This site on a bacterial mRNA interferase poses a mixed chemical problem. Exposed hydrophobic side chains lie among glutamates, aspartates and a few basic residues, so a binder has to cover greasy patches while compensating any charged groups that it takes out of water.

Target sequence: MKVRRGEIWWADLGEPMGSEPSLRRPVLIVQDNQYNRSRIATVIVLSITSNTKLADMPGNILLGREESGLPKDSVINVSQIATVDKSWLEEKVGSVSRILMEEVDYGLGLVLGLN

Starting minibinder, 69 residues: QLSPQEIVSRQQQFWERRFLERARRGEPVDGILERGRRLARILARRPGAREEVERFRRQIEEYAREAAQ

Predicted complex (target, then binder):
Amino acid sequence: MKVRRGEIWWADLGEPMGSEPSLRRPVLIVQDNQYNRSRIATVIVLSITSNTKLADMPGNILLGREESGLPKDSVINVSQIATVDKSWLEEKVGSVSRILMEEVDYGLGLVLGLN
Amino acid sequence: QLSPQEIVSRQQQFWERRFLERARRGEPVDGILERGRRLARILARRPGAREEVERFRRQIEEYAREAAQ
């Protein structure tokens, strides 16, 4: 399976997260493509949520439904970083623009203390 | 906890800084302009801060006209 940084996928993570009843969640691929092209079986992702109140958290990114291909406006949650098995990725939704990925990069730097 | 007005102001300020940095570097601005328009659309779908969102939309289009000269 081939994935690229900046892609949005539906993933089955096996566990409910917080109060959400669904096990299927959208995630954003943030792992570098050198790793994505390798034999590594895992991929590093950020959770995406339709709870747009999370946009108030520093570094989180508002994501319009027109930009994502998801049914609702959502937030990329830079503090919900996960390493998941590539086989848990079920369906590619789309890709975010380079301009939006720059916001993601800034938010990751903020939450990880790299800036 | 931020008010709706404060949220729009933060989004506008962050977007404007990125726009001006790209413009100063002579980089294409079509992408950041489109991102601004989409961001304003998202903010307009949230309750509160209608005047602030409209000001943000006007700012985006003023920058777009300037860049098209």

The binder faced the site with its first two helices, and each round tested a substitution on the current lead. All structures and outcomes described here were predicted by computation, and none was measured.

## Round 1: Arg22Leu

Arg22, in binder helix 1, lay against target Ile99 and formed a salt bridge with Glu102. With Arg22Leu applied, predicted binding fell sharply. Leucine made no lasting contact, and binder Arg18 lost its hydrogen bond to the target's Ile99 backbone. Arginine's reach and charge probably both mattered.

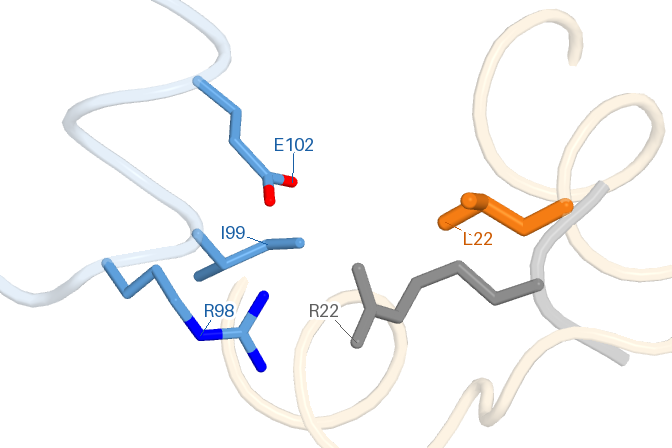
Arg22Leu is shown with the old side chain in gray, the new one in orange, and target Arg98, Ile99 and Glu102 in blue. Dashes in these pictures mark polar contacts in a single prediction; a bond that most other predictions lack is treated as absent in the text.

## Round 2: Arg46Tyr

Arg46, in a binder loop, only grazed target Thr52, Ala55, Asp56 and Leu62. Arg46Tyr was a large predicted regression from the current lead. The variant could not be placed reliably on the target, and the faint original contacts did not explain why.

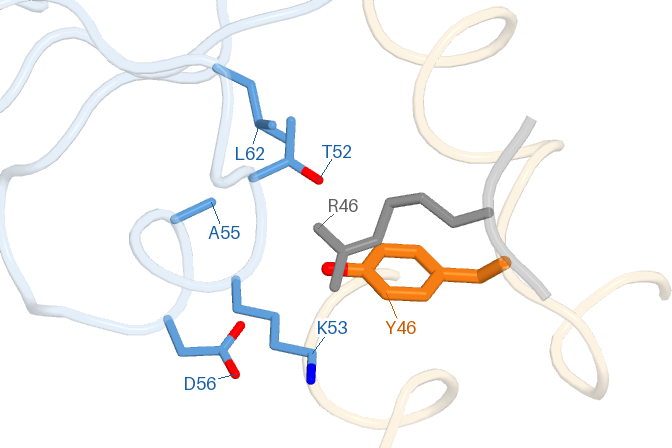
Arg46Tyr is overlaid on the earlier design's pose, beside target Thr52, Ala55, Asp56 and Leu62.

## Round 3: Arg35Tyr

Arg35, in binder helix 2, hydrogen-bonded to the target's Leu62 backbone, formed salt bridges with Glu67 and Glu103, and rested on Ile99 and Leu100. When Arg35Tyr was modeled, the complex was strongly destabilized. No dependable binding arrangement emerged, presumably because a rigid, neutral ring could not bridge the two carboxylates.

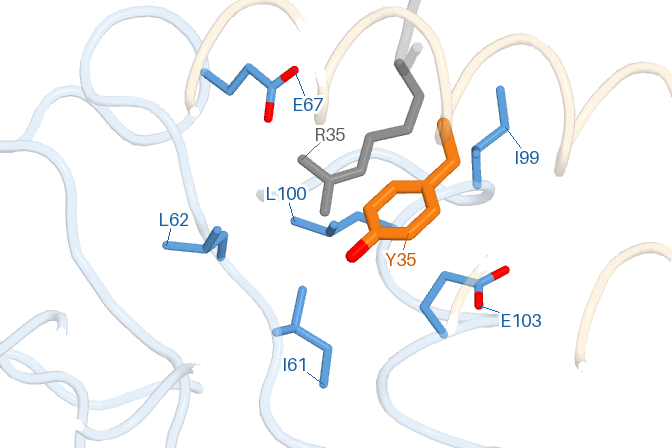
Arg35Tyr is shown among target Leu62, Glu67, Ile99, Leu100 and Glu103.

## Round 4: Arg41Glu

Arg41, in binder helix 2, made marginal contact with target Glu66. With Arg41Glu applied, predicted binding went up, and the variant became the current lead. The contacts did not explain the gain: the new glutamate sat near the like charge of Glu66, and binder Arg10 lost its hydrogen bond to the target's Asp56 backbone. Reduced repulsion within this arginine-rich helix was one possibility.

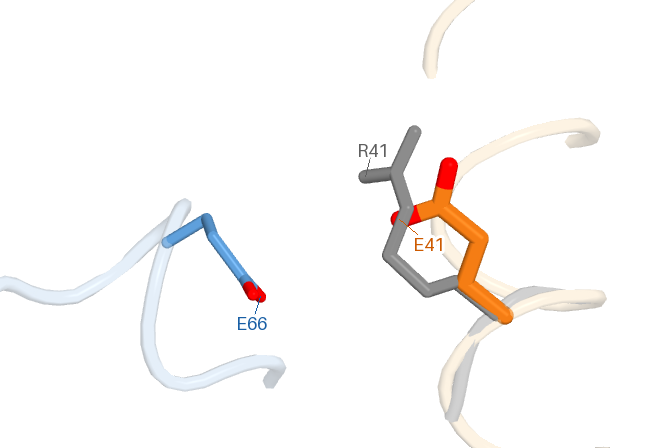
Arg41Glu is shown beside target Glu66.

## Round 5: Gln1Asn

Gln1, at the binder's amino terminus, brushed target Asp56. Gln1Asn brought essentially no predicted change from the current lead and was not kept. Asparagine held no steady contact, and binder Arg38 stopped packing against target Glu66, suggesting that neither touch counted for much.

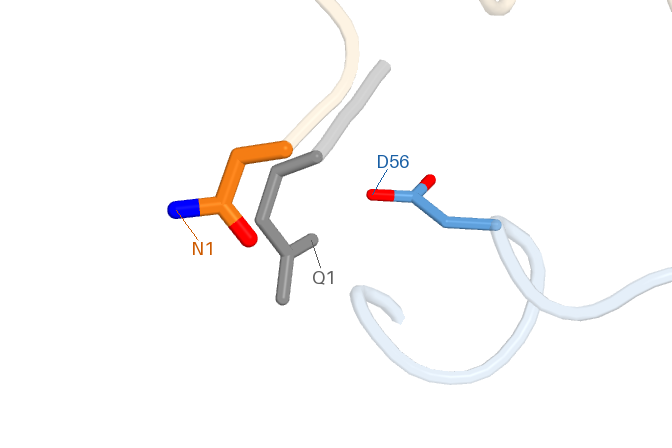
Gln1Asn is shown with target Asp56.

## Round 6: Arg18Ile

Arg18, in binder helix 1, hydrogen-bonded to the target's Ile99 backbone and paired with Glu102 and Glu103. When Arg18Ile was modeled, the complex was greatly destabilized.

Isoleucine packed against target Glu103 and Tyr106, and the interface shifted. Binder Gln11 gained a hydrogen bond to the target's Asn60 backbone and binder Phe14 reached target Gly59 and Ile61, while helix 2 lost some packing. The new contacts apparently could not replace the arginine's polar network.

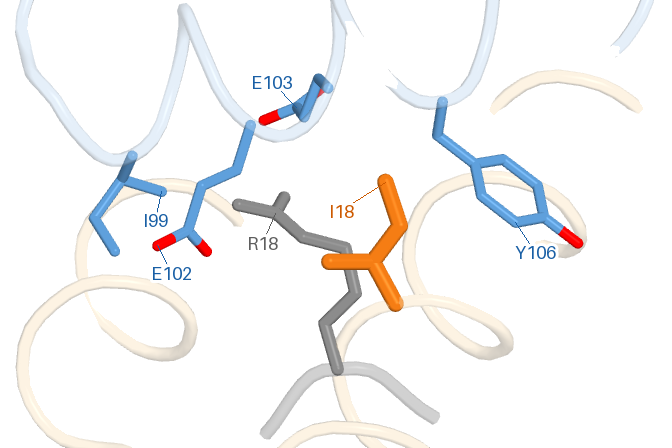
Arg18Ile is shown with target Ile99, Glu102, Glu103 and Tyr106.

## Round 7: Arg35His

Binder Arg35 linked the target's Leu62 backbone, Glu67 and Glu103. Arg35His was a large computed step back from the current lead. Histidine kept only the packing on target Ile99, and helix 1 traded contacts, with binder Arg18 losing its backbone hydrogen bond. Being shorter and mostly neutral, histidine probably could not span the acidic pair.

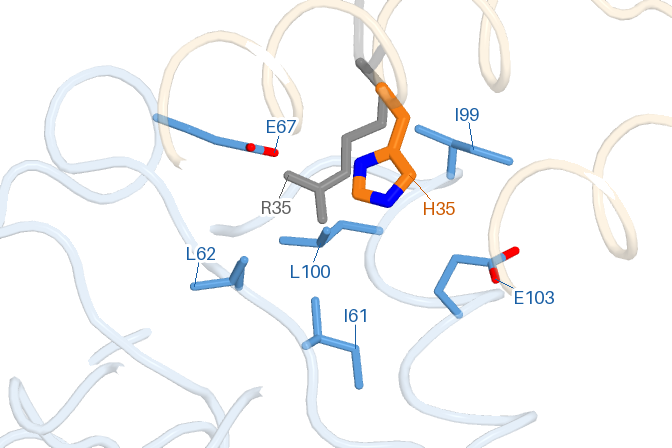
Arg35His is shown among target Leu62, Glu67, Ile99 and Glu103.

## Round 8: Arg45Phe

Arg45, in binder helix 2, formed salt bridges with target Glu66 and Asp73 while lying against the like-charged Arg65. With Arg45Phe applied, predicted binding dropped steeply, and the binder's placement became uncertain. The salt bridges were likely worth more than any relief from repulsion.

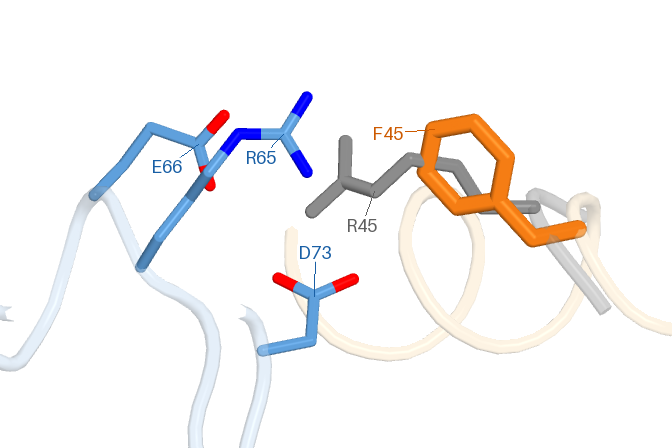
Arg45Phe is overlaid on the earlier design's pose, beside target Arg65, Glu66 and Asp73.

## Round 9: Gly31Val

Gly31, in binder helix 2, lightly touched target Ile99. Modeling Gly31Val left the complex much less stable. Valine still only skimmed Ile99. Binder Arg17 gained a hydrogen bond to target Tyr106, but binder Gln11, Phe14 and Arg18 all lost interactions. The branched side chain may have disturbed how the helices sat together.

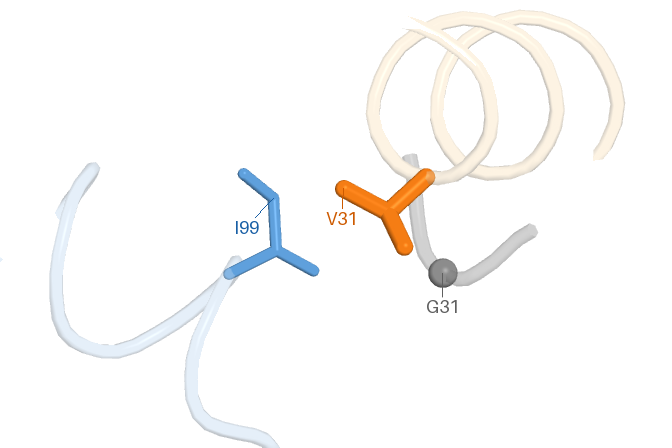
Gly31Val is shown beside target Ile99.

## Round 10: Leu43Ile

Leu43, in binder helix 2, packed against target Leu62. Leu43Ile was a predicted regression from the current lead. Isoleucine scarcely reached Leu62, and binder Gln11 and Ile42 lost packing, although binder Arg10 regained its hydrogen bond. Moving the branch closer to the backbone probably spoiled the fit despite similar hydrophobicity.

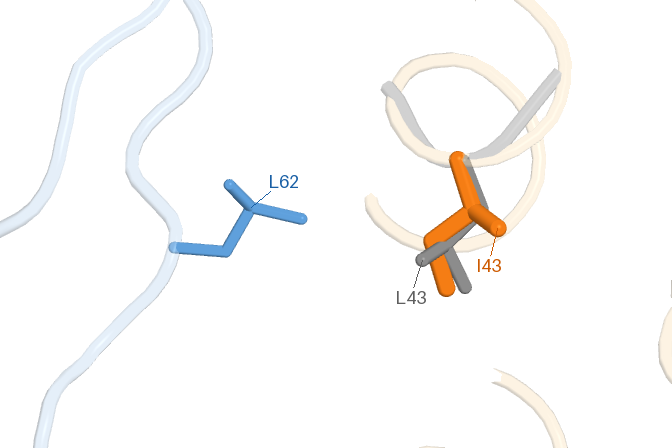
Leu43Ile is shown beside target Leu62.

## Round 11: Arg46Leu

Binder Arg46 hovered at the edge of target Thr52, Lys53, Ala55, Asp56 and Leu62. With Arg46Leu applied, computed binding went far down. Leucine grazed only Thr52, and binder Arg35 lost its packing on target Glu67. Taken with the tyrosine result, this hinted that a long, positive side chain helped near this acidic surface even without firm contacts.

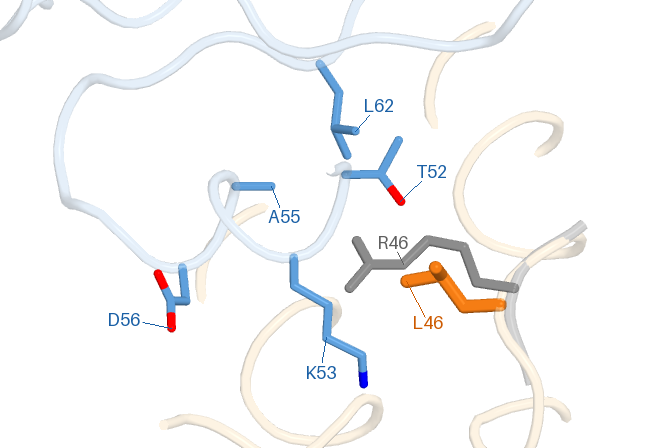
Arg46Leu is shown with target Thr52, Lys53, Ala55, Asp56 and Leu62.

## Round 12: Arg35Ala

Binder Arg35 combined its salt bridges and backbone hydrogen bond with packing on target Glu67, Ile99 and Leu100. When Arg35Ala was modeled, the complex was severely destabilized, with no trustworthy docked arrangement. Because alanine is too small to crowd the site, the loss of arginine's interactions was the likely cause.

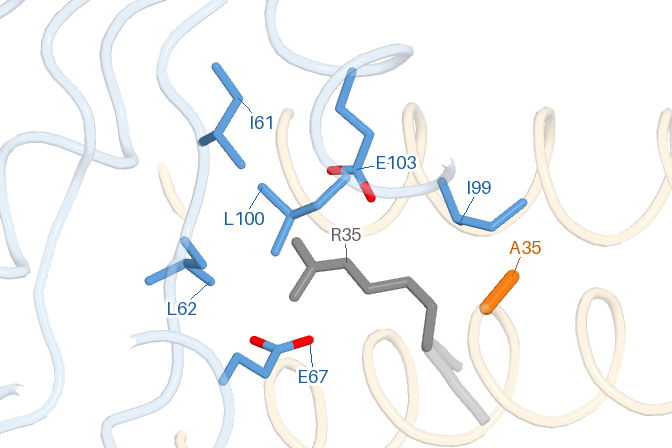
Arg35Ala is overlaid on the earlier design's pose, among target Leu62, Glu67, Ile99, Leu100 and Glu103.

## Round 13: Arg38Ser

Arg38, in binder helix 2, lay against target Glu66 and Glu67 and formed a salt bridge with Glu66. Arg38Ser was a predicted improvement on the current lead and was carried forward with Arg41Glu. Serine kept contact with Glu67, and binder Arg10 recovered its hydrogen bond to the target's Asp56 backbone. A smaller side chain may have let the binder settle better, outweighing the lost salt bridge.

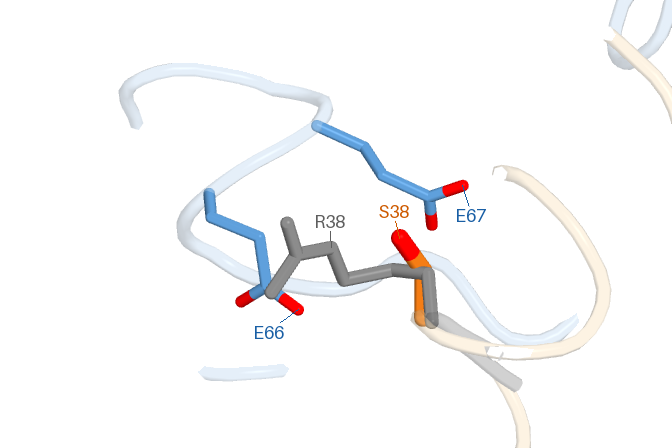
Arg38Ser is shown with target Glu66 and Glu67.

## Round 14: Arg10Leu

Arg10, in binder helix 1, donated a hydrogen bond to the backbone of target Asp56. With Arg10Leu applied, predicted binding went down. Leucine found no persistent partner, and its side chain's inability to donate that bond probably accounted for the loss.

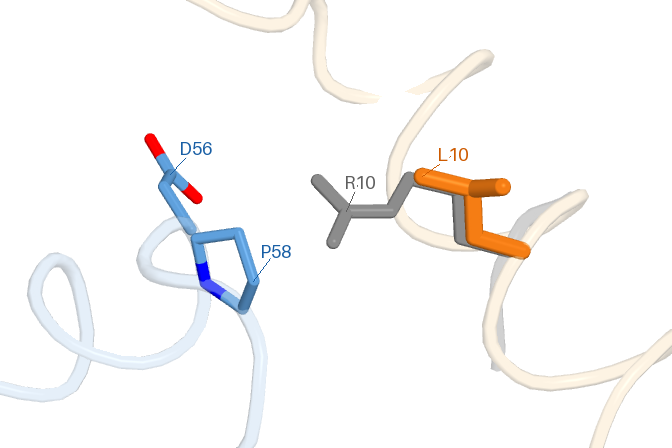
Arg10Leu is shown with target Asp56 and Pro58.

## Round 15: Ile7Leu

Ile7, in binder helix 1, rested on target Asp56. When Ile7Leu was modeled, the complex was stabilized, and the substitution joined the current lead. Leucine packed against target Ala55 instead. The backbone of binder Leu2 gained a hydrogen bond to target Asp56, and binder Arg46 gained one to target Thr52. The altered branching seemed to let this edge of the interface close up.

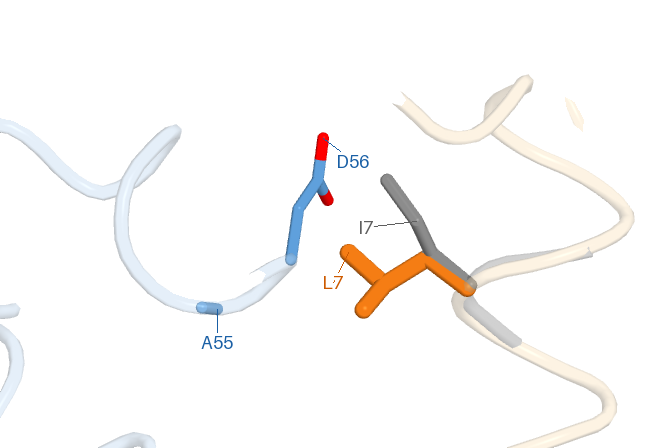
Ile7Leu is shown with target Ala55 and Asp56.

## Round 16: Leu43Ala

Binder Leu43 helped cover target Leu62. Leu43Ala was a computed regression from the current lead. Alanine had no steady contact with the target. As with isoleucine, the result suggested that leucine's reach and shape suited this hydrophobic patch.

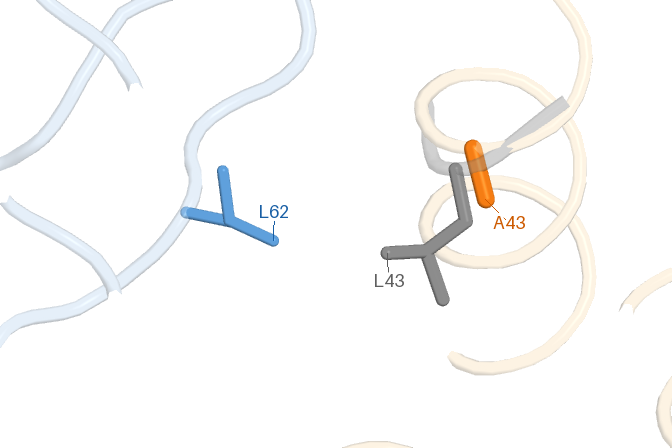
Leu43Ala is shown beside target Leu62.

## Round 17: Arg17Gln

Arg17, in binder helix 1, made glancing contact with target Tyr106. With Arg17Gln applied, predicted binding stayed about flat, and the current lead was retained. Glutamine did not engage the target consistently, so this peripheral contact probably contributed little.

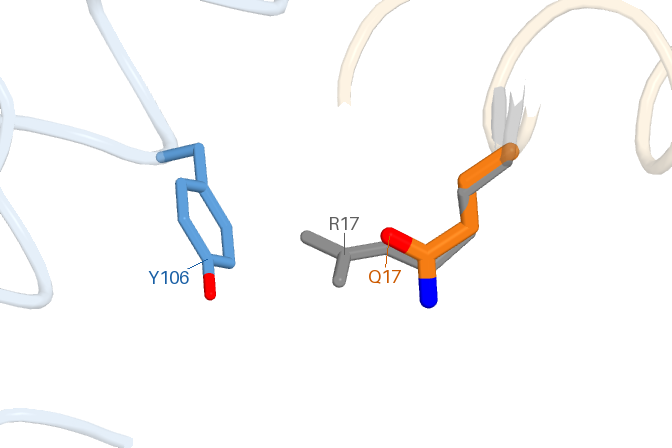
Arg17Gln is shown with target Tyr106.

## Round 18: Arg35Thr

Binder Arg35 still joined target Glu67 and Glu103 to the Leu62 backbone. When Arg35Thr was modeled, the complex was heavily destabilized, and no well-defined binding mode remained. Threonine can form hydrogen bonds, but like the other replacements here it presumably lacked the necessary combination of length and charge.

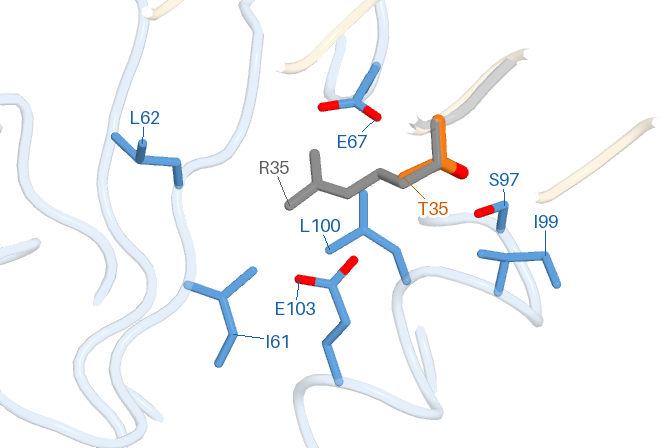
Arg35Thr is overlaid on the earlier design's pose, among target Leu62, Glu67, Ile99, Leu100 and Glu103.

## The resulting design and its interface

The best design carried Ile7Leu + Arg38Ser + Arg41Glu. It was predicted to bind far better than the starting design, with a confidently modeled interface.

Final sequence: QLSPQELVSRQQQFWERRFLERARRGEPVDGILERGRSLAEILARRPGAREEVERFRRQIEEYAREAAQ

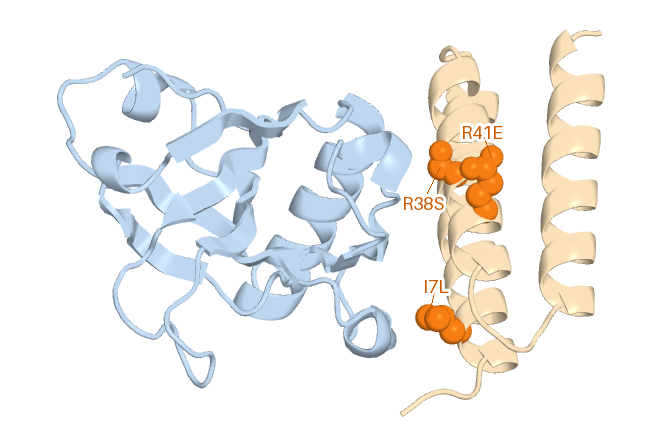
The final complex is shown with the target in pale blue, the binder in pale orange, and the side chains changed by Ile7Leu + Arg38Ser + Arg41Glu as orange spheres.

The predictions favored long, positive side chains where they could combine salt bridges with packing. Binder Arg35 spanned target Glu67 and Glu103, binder Arg18 paired with target Glu102 and Glu103, and both also hydrogen-bonded to the target backbone. Binder Arg22 engaged target Glu102, while binder Arg45 engaged target Glu66 and Asp73. Arginine was also preferred at binder positions 10 and 46, which hydrogen-bonded to the target's Asp56 backbone and to Thr52, respectively.

Positive charge was not favored everywhere. Near target Glu66, serine at binder position 38 and glutamate at 41 each did better than arginine, and position 17 tolerated glutamine.

For packing, the models favored leucine over isoleucine at binder positions 7 and 43. Binder Gln11, Leu39 and Ile42 joined Leu43 around target Leu62, and binder Phe14 lay on target Glu103 and Tyr106, although positions 11, 14, 39 and 42 were never varied. The predictions argued against replacing the interface's key arginines with hydrophobic or short side chains, shrinking binder Leu43, or putting a branched residue such as valine in place of binder Gly31.